Mutating an antibody against a bacterial Big-1 domain-containing protein

The target is a bacterial Big-1 domain-containing protein, shown as a sequence that may be just one of its domains: MVTVKVVWRDTGKPVKGSRVAIGFDGFTRGVTDSEYTDEDGEAHFDAEPGTGEVYVDGSTKHRGRISGRIVVYI

The starting antibody Fv has a heavy chain (HC) and a light chain (LC), each numbered sequentially: VH: QVQLRESGPGLVKPSQTLSLTCTVSGDSVTNEDYNWNWIRQRPGRGLEWIGYIFARGRAVYNPSLRSRIAISLETAKNQLSLRLSSVSAADTAIYYCARDTDVEDGEGDYRYIDFWGQGTLVTVSS VL: DIQMTQSPSSLSASVGDRVTITCRASHNINSKLNWYQQKPGKAPKLLIYAASTLQSGVPSRFSGSGSRTDFTLTISSLQPEDFAAYYCQQAFDLFFTFGQGTRLEIK

A model of the two together, with the target as the first chain:
């Protein structure tokens, strides 16, 4: 399971309602479906850890290892 | 300064695969500032986004079409390609390739499609 | 997933008129909305990005406003070359969507 937490760069507070997707290296069909962030700024993916990219609101916010909990800033 | 040009057969038979190429000049398809899109317009209809490919080679597809789409980069030729399988008359359209640009400012990231090819008509007919 | 609905689907107006076209998103898209113009037989052209930022080379009679779900494209004084189709497009989601278009015709 992978959790992406989205926070405001200025305040560090969680961002509700962002659209998050993950593109793992080795996927032939590109990216996961988009998930909305919840009240804690978190989106959850039933996926195995791996390398790739995290996308928030259509933009790349992380490249590299994707496992456990990842915090990204917008 | 950037130019995009679509090429491919103008006529495709039903059940076959539609294959198009977009040749890019003035920019590299590997420049990470840009993403490369396919968009179509069926007769009498509006614009329909098909998908795009990131400079690193990862594709993102319109969910309603994704089982039939393959987009790839051919970096040695500075090209992107579209393959659309199992076509029918509903796939008759003008097909555009287009560049989108990420713009960062202090308030966030914005993407928009700033350059379009001239389009190429593909007709699906027996 | 995120649907974009334009109003009206078509309208007729005279040179010199002030025209507004609206776009409604099914979900909050912040300000991540773009507007495009398409003349017959031509590729679309970017007018406005980020809801209100005018693209370089676009005449100042065009303006955009709105945020979240409700957006407006305004042409302050129509010129003959402005008769075209207009499309909104959201770039909030990884999966882009266009509105169905608004055709602006001469009266």
């Amino acid at each position: 399971m992978v959790t992406v937490k989205v926070v405001w760069r200025d305040t560090g507070k969680p961002v509700k309602g962002s659209r998050v997707a993950i593109g793992f290296d080795g996927f032939t069909r590109g990216v996961t479906d988009s998930e909305y962030t919840d009240e804690d700024g978190e989106a959850h993916f039933d996926a195995e850890p791996g390398t790739g990219e995290v996308y928030v609101d259509g933009s790349t916010k992380h490249r590299g290892r994707i496992s456990g909990r990842i915090v990204v800033y917008i | 300064q950037v130019q995009l040009r679509e090429s491919g057969p103008g006529l495709v038979k039903p059940s076959q695969t539609l294959s198009l190429t977009c040749t890019v000049s003035g920019d590299s398809v590997t420049n990470e500032d840009y993403n490369w899109n396919w968009i179509r317009q069926r007769p009498g209809r509006g614009l329909e986004w098909i998908g795009y490919i990131f400079a690193r080679g990862r594709a993102v597809y319109n969910p309603s079409l994704r089982s039939r789409i393959a987009i790839s980069l051919e970096t040695a030729k500075n090209q992107l390609s579209l393959r659309l399988s199992s076509v029918s008359a509903a796939d008759t359209a003008i097909y555009y390739c287009a560049r989108d640009t990420d713009v960062e400012d202090g308030e966030g990231d914005y993407r928009y499609i700033d350059f379009w090819g001239q389009g190429t008509l593909v007709t699906v007919s027996s | 997933d995120i649907q974009m609905t334009q109003s009206p689907s078509s309208l007729s107006a005279s040179v010199g008129d002030r025209v507004t076209i609206t776009c409604r998103a099914s979900h909050n898209i912040n300000s991540k909305l773009n507007w495009y113009q398409q003349k017959p037989g031509k590729a679309p052209k970017l007018l406005i990005y980020a809801a209100s930022t005018l693209q370089s080379g676009v005449p100042s009679r065009f303006s955009g406003s709105g945020s979240r779900t409700d957006f407006t494209l305004t042409i302050s004084s129509l010129q003959p070359e402005d008769f075209a189709a207009y499309y909104c497009q959201q770039a909030f989601d990884l999966f882009f969507t266009f509105g169905q278009g608004t055709r602006l015709e001469i009266k």

Every structure and every effect on binding here is a computed prediction, not a measurement.

1. Would dropping HC valine 60 to phenylalanine from the panel mean missing a better binder? No, predicted binding declines sharply. In the starting design, our first template, HC Val60 in CDR-H2 rests against target Val31. With phenylalanine, the antibody has no reliable placement on the target, which suggests that this small hydrophobic contact has little room for a ring.

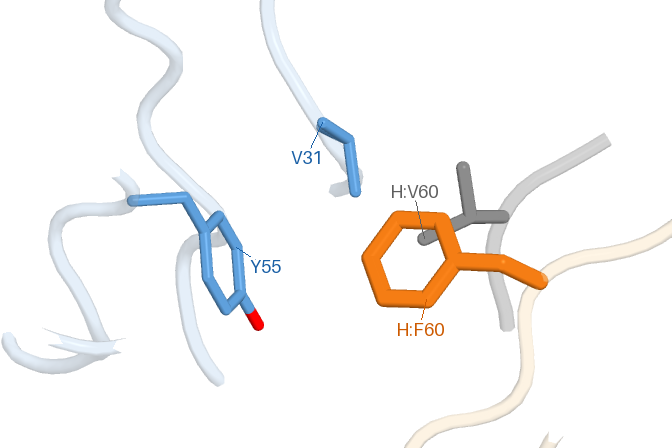
HC valine 60 to phenylalanine near target Val31 and Tyr55, with the old side chain gray, the new one orange and target residues blue. Each close-up shows one of several predicted models, with close polar atoms joined by dashes; only those that persist from model to model count as bonds in the text.

2. What is your best estimate: does LC aspartate 93 to glutamine strengthen, weaken or preserve binding? It weakens it greatly, by this estimate. LC Asp93 in CDR-L3 lies against target Arg19, forms a salt bridge with it and hydrogen-bonds to target Ser34. Glutamine can still make hydrogen bonds, but it is longer and uncharged, and the modelled complex becomes uncertain.

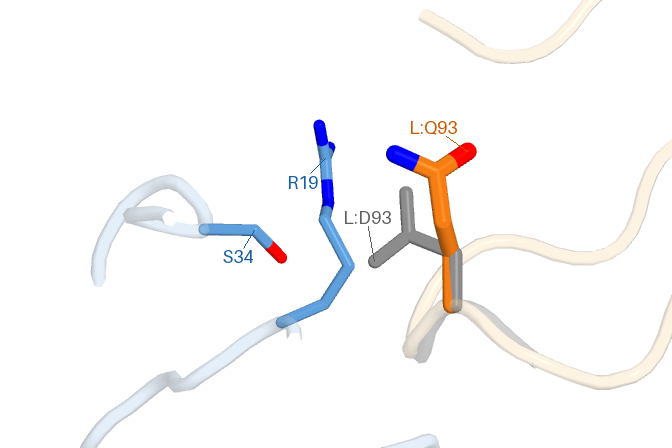
LC aspartate 93 to glutamine, overlaid on the template's pose, with target Arg19 and Ser34.

3. Is LC aspartate 93 to tyrosine likely to improve, impair or maintain binding? It is predicted to impair it severely. An aromatic ring can stack against an arginine, but no dependable arrangement emerges here. Tyrosine is probably a poor substitute for the compact carboxylate that links target Arg19 and Ser34.

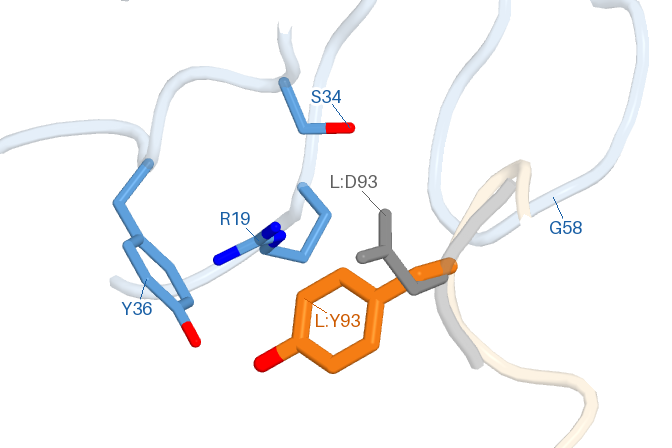
LC aspartate 93 to tyrosine, overlaid on the template's pose, with target Arg19, Ser34 and Tyr36.

4. If we introduce LC aspartate 93 to arginine, should we expect the binder to improve? No, expect a steep decline. The mutation removes the salt bridge partner of target Arg19 and offers a positive charge in its place. Repulsion may add to the loss, though the complex is too uncertain to show it.

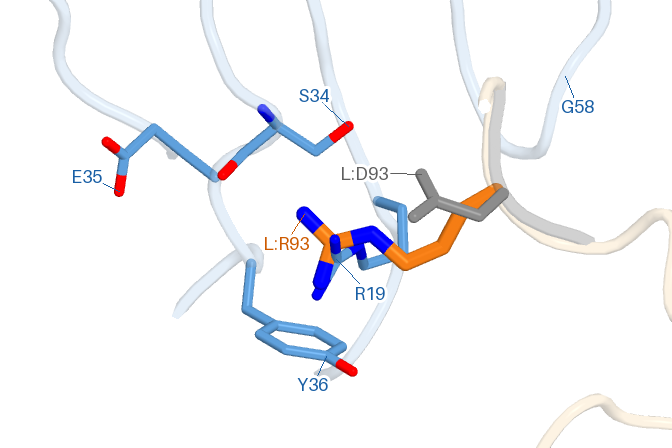
LC aspartate 93 to arginine, overlaid on the template's pose, with target Arg19, Ser34 and Glu35.

5. Does HC tyrosine 61 to aspartate improve binding to the target? Yes, the prediction is better. HC Tyr61 in CDR-H2 leans on target Arg29, whereas aspartate makes no lasting contact with the target. The backbone hydrogen bonds from framework residues HC Arg66 and Ile69 to target Arg29 also disappear. These losses do not explain the gain, but they suggest that holding target Arg29 is dispensable. This design becomes the template.

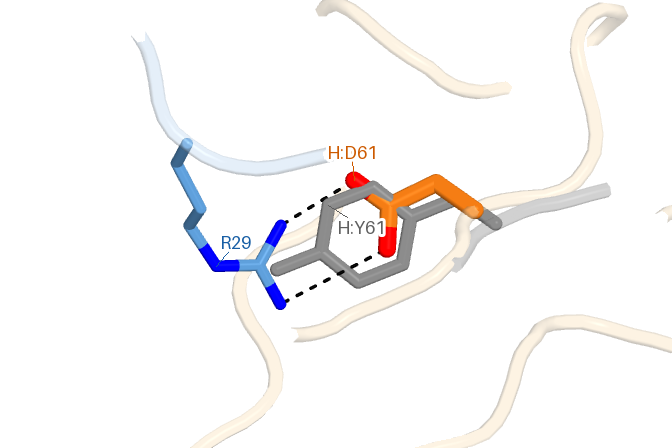
HC tyrosine 61 to aspartate, with target Arg29.

6. Is LC phenylalanine 92 to tyrosine worth making? Probably not, as binding is predicted to fall a long way. LC Phe92 in CDR-L3 sits against target Arg19 and Asp57, and its backbone hydrogen-bonds to that of target Gly58. Tyrosine adds only a hydroxyl, yet the antibody's position becomes doubtful. The ring may occupy a space too snug for an extra polar group.

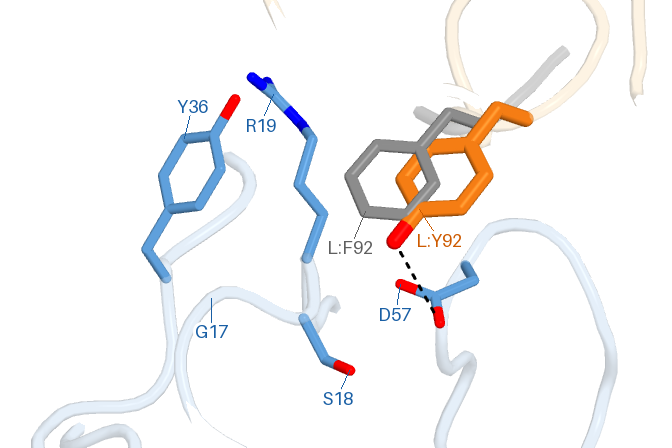
LC phenylalanine 92 to tyrosine, with target Arg19, Tyr36 and Asp57.

7. Suppose we leave out LC leucine 94 to isoleucine: would we miss a better binder? Yes, keep it, because predicted binding is far better. In the template, LC Leu94 in CDR-L3 touches only target Tyr55. Isoleucine keeps that contact and also reaches target Ala21 and Gly58, while HC Arg58 stops packing against target Tyr55. The two side chains are equal in size, but isoleucine branches nearer the backbone, which seems to fit this patch more closely. The template now carries HC Asp61 and LC Ile94.

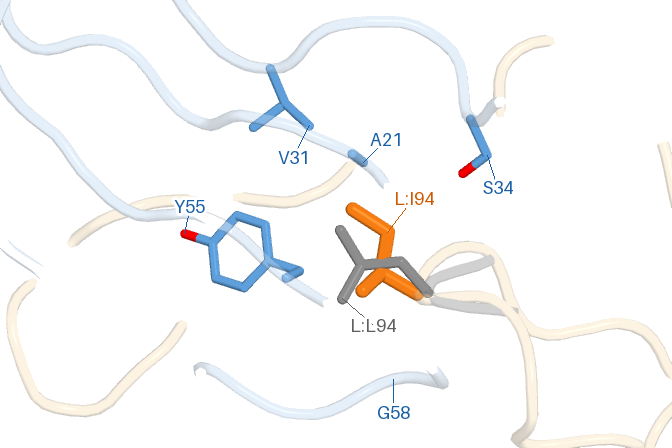
LC leucine 94 to isoleucine, with target Ala21, Tyr55 and Gly58.

8. Would you estimate that LC aspartate 93 to methionine strengthens, weakens or preserves binding? It weakens it badly, by this estimate. Methionine could in principle lie along target Arg19, but it cannot supply the salt bridge and is a poor hydrogen-bond partner for target Ser34. No convincing complex forms, suggesting that packing alone is not enough here.

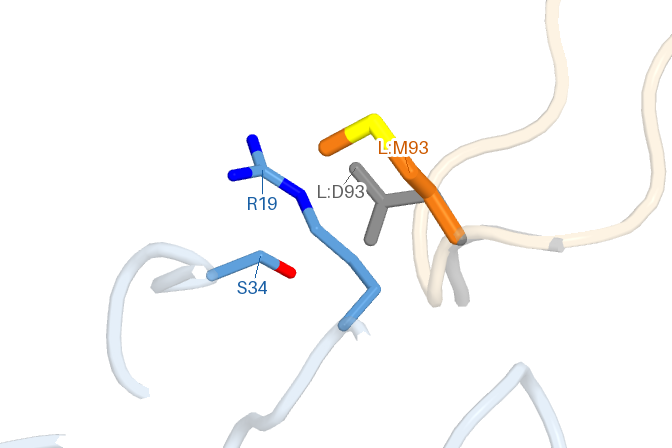
LC aspartate 93 to methionine, overlaid on the template's pose, with target Arg19 and Ser34.

9. Will HC arginine 58 to glutamate improve, impair or maintain binding? It is likely to impair it greatly. HC Arg58 in CDR-H2 forms salt bridges with target Asp25 and Glu53, and hydrogen-bonds to target Tyr55 and the backbone of target Gly23 and Phe24. It also packs against target Gly23 and Val31. Glutamate would bring a negative charge toward two acidic residues, a plausible reason why the model finds no settled placement.

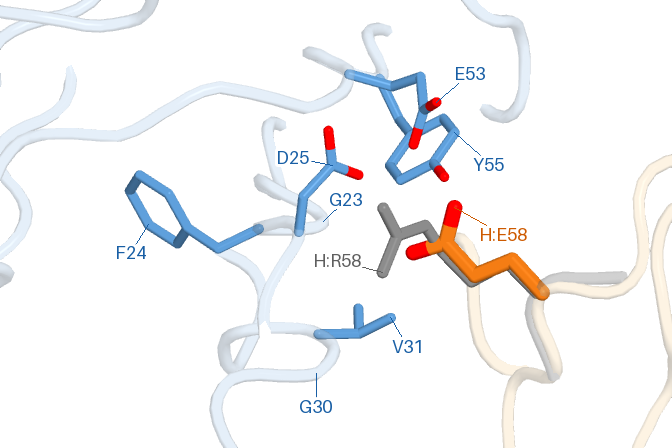
HC arginine 58 to glutamate, overlaid on the template's pose, with target Gly23, Asp25, Glu53 and Tyr55.

10. If we combine LC aspartate 93 to serine with LC phenylalanine 95 to glycine, should we expect improvement? No, expect a large decline. Serine gives up the charge that pairs with target Arg19. Glycine removes the ring that now lies against target Asp33 and Ser34, and may loosen CDR-L3. The resulting complex is unreliable, and the blame cannot be divided between the mutations.

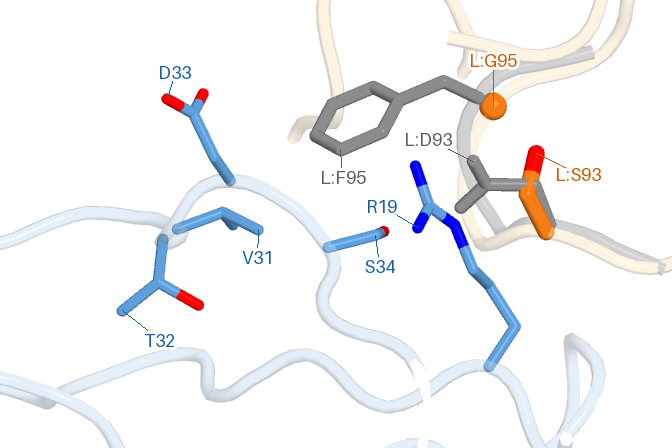
LC aspartate 93 to serine and LC phenylalanine 95 to glycine, overlaid on the template's pose, with target Arg19, Asp33 and Ser34.

11. Does HC arginine 58 to leucine, together with LC phenylalanine 95 to arginine, improve binding? Yes, the pair is predicted to help. HC Leu58 gives up the arginine's salt bridges and hydrogen bonds, but keeps the packing against target Gly23 and Val31 and adds target Gly30. LC Arg95 trades the ring's contacts with target Asp33 and Ser34 for a hydrogen bond to the backbone of target Thr32.

   Nearby HC Arg56, already paired with target Glu53, now packs against it too, and gains a salt bridge to target Asp25 and a hydrogen bond to target Tyr55. It no longer packs against target Arg63, and HC Arg111 loses a hydrogen bond to the backbone of target Gly58. HC Arg56 appears to inherit much of the polar work of HC Arg58, which may be why a neutral leucine is accommodated where glutamate is not. Neither mutation can take sole credit, and both join the template.

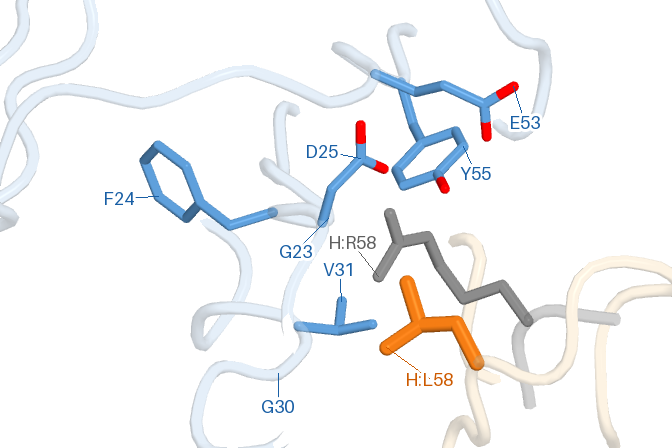
HC arginine 58 to leucine, with target Gly23, Asp25, Gly30, Val31, Glu53 and Tyr55.

12. Is LC aspartate 93 to glutamine worth trying on this template? Probably not, since binding is again predicted to fall sharply. LC Asp93 still holds target Arg19 and Ser34, and with glutamine the docking is as doubtful as in design 2. The mutations adopted since then do not appear to make this salt bridge expendable.

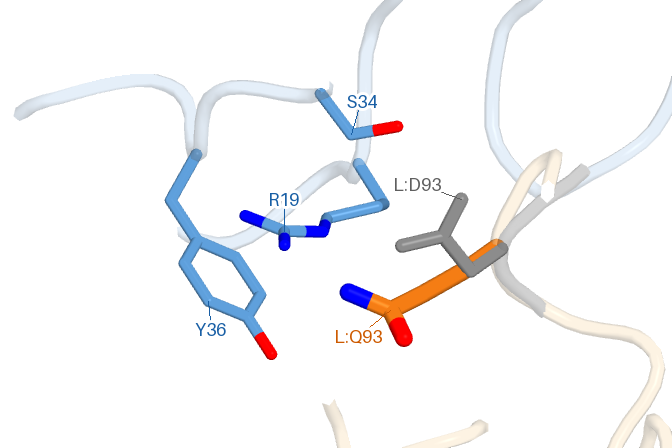
LC aspartate 93 to glutamine, overlaid on the template's pose, with target Arg19, Ser34 and Tyr36.

13. Would discarding the pair HC valine 60 to leucine and LC arginine 95 to asparagine cost us a better binder? No, predicted binding is far worse. HC Val60 now only grazes target Val31, and LC Arg95 hydrogen-bonds to the backbone of target Thr32. The variant has no trustworthy pose. Asparagine may be too short for that bond, or leucine too bulky, echoing design 1, but the pair cannot tell us which.

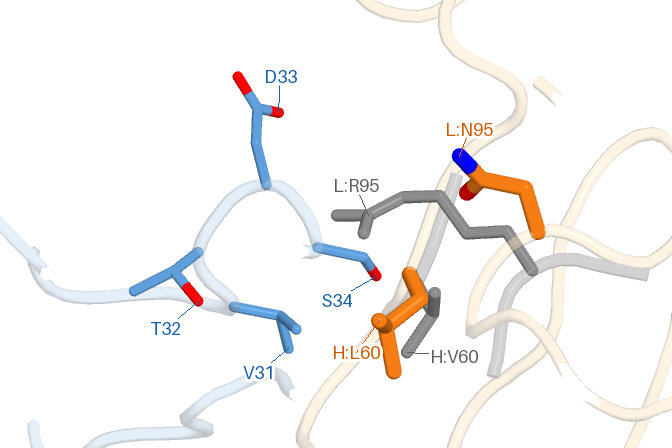
HC valine 60 to leucine and LC arginine 95 to asparagine, overlaid on the template's pose, with target Val31, Thr32 and Asp33.

14. By your best estimate, does HC leucine 58 to phenylalanine plus LC arginine 95 to leucine strengthen, weaken or preserve binding? It weakens it heavily, by this estimate, and leaves the complex in doubt. A rigid ring may fit poorly where HC Leu58 meets target Gly23, Gly30 and Val31, and a leucine side chain at LC 95 cannot hydrogen-bond to target Thr32. Either mutation, or both, could be responsible.

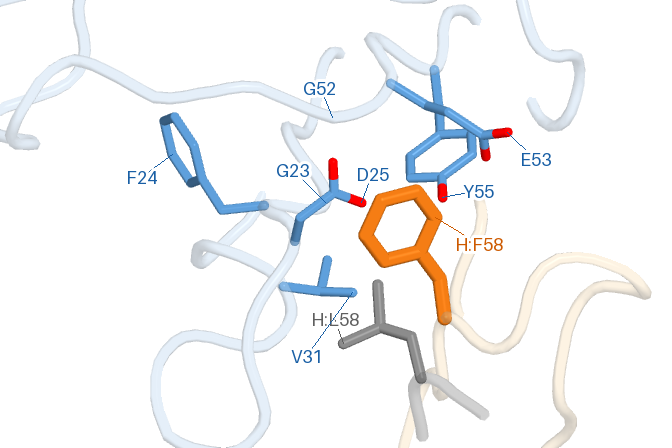
HC leucine 58 to phenylalanine, with target Gly23, Asp25, Val31 and Tyr55.

15. Should LC aspartate 93 to asparagine improve, impair or maintain binding? It is predicted to impair it severely, with no dependable pose. Asparagine has nearly the shape of aspartate and could still hydrogen-bond to target Ser34, but it cannot form the salt bridge with target Arg19. This is the clearest sign that the negative charge itself matters.

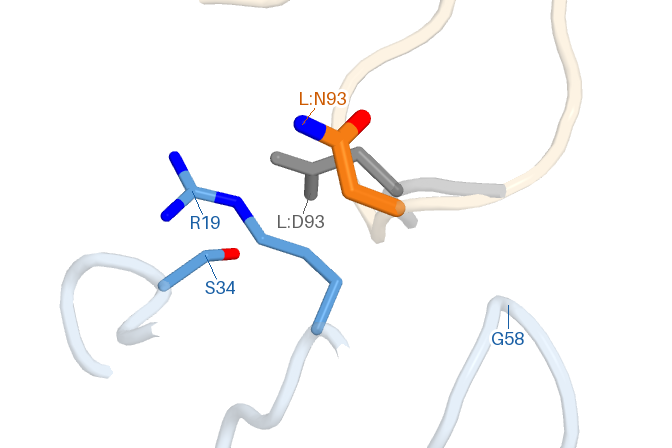
LC aspartate 93 to asparagine, overlaid on the template's pose, with target Arg19 and Ser34.

16. If we introduce HC arginine 111 to threonine, should we expect a better binder? No, expect a much weaker one. HC Arg111 in CDR-H3 only brushes target Gly58, yet with threonine the antibody's placement becomes uncertain. So faint a contact does not explain the loss, although the arginine may help support the loop's shape.

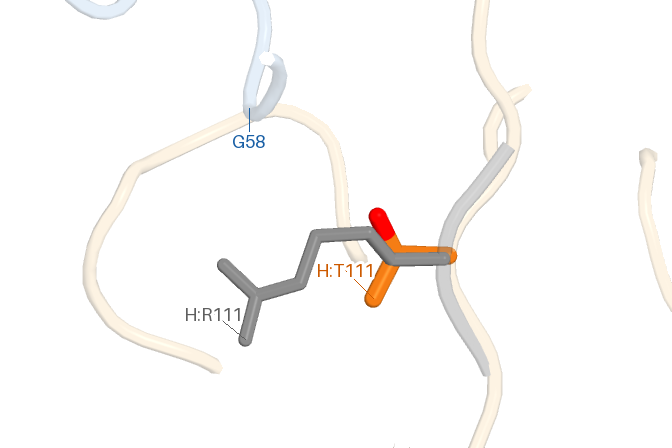
HC arginine 111 to threonine, overlaid on the template's pose, with target Gly58.

The best overall is design 11, carrying HC Leu58, HC Asp61, LC Ile94 and LC Arg95. It has a confidently modelled interface and is predicted to bind far better than the starting antibody: VH: QVQLRESGPGLVKPSQTLSLTCTVSGDSVTNEDYNWNWIRQRPGRGLEWIGYIFARGLAVDNPSLRSRIAISLETAKNQLSLRLSSVSAADTAIYYCARDTDVEDGEGDYRYIDFWGQGTLVTVSS VL: DIQMTQSPSSLSASVGDRVTITCRASHNINSKLNWYQQKPGKAPKLLIYAASTLQSGVPSRFSGSGSRTDFTLTISSLQPEDFAAYYCQQAFDIRFTFGQGTRLEIK

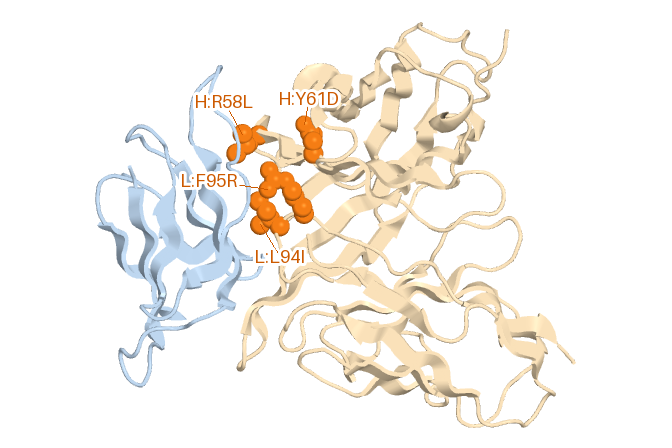
The whole final complex, with the target pale blue, the antibody pale orange and the side chains that differ from the start as orange spheres.

What does this target want from a binder? The predictions favor a CDR-L3 with phenylalanine at LC 92 against target Arg19 and Asp57, a negatively charged aspartate at LC 93 for target Arg19 and Ser34, and isoleucine at LC 94 against target Ala21, Tyr55 and Gly58. In CDR-H2 they favor a positive charge facing target Asp25 and Glu53, supplied by HC Arg56. They also favor leucine at HC 58 over target Gly23, Gly30 and Val31, in combination with arginine at LC 95 reaching the backbone of target Thr32. Aspartate is preferred to tyrosine at HC 61, although it makes no steady contact.

Other modelled contacts are never tested by mutation: HC Phe54 with target Tyr55, LC His27 with target Tyr36, LC Lys32 with target Asp57, and the salt bridges from HC Arg66 to target Asp33 and from HC Asp109 to target Lys61.

The predictions argue against removing the charge at LC 93, adding a hydroxyl at LC 92, placing an acid at HC 58, enlarging HC Val60 or exchanging HC Arg111 for threonine. As those last two positions suggest, a residue with little direct contact is not necessarily free to change.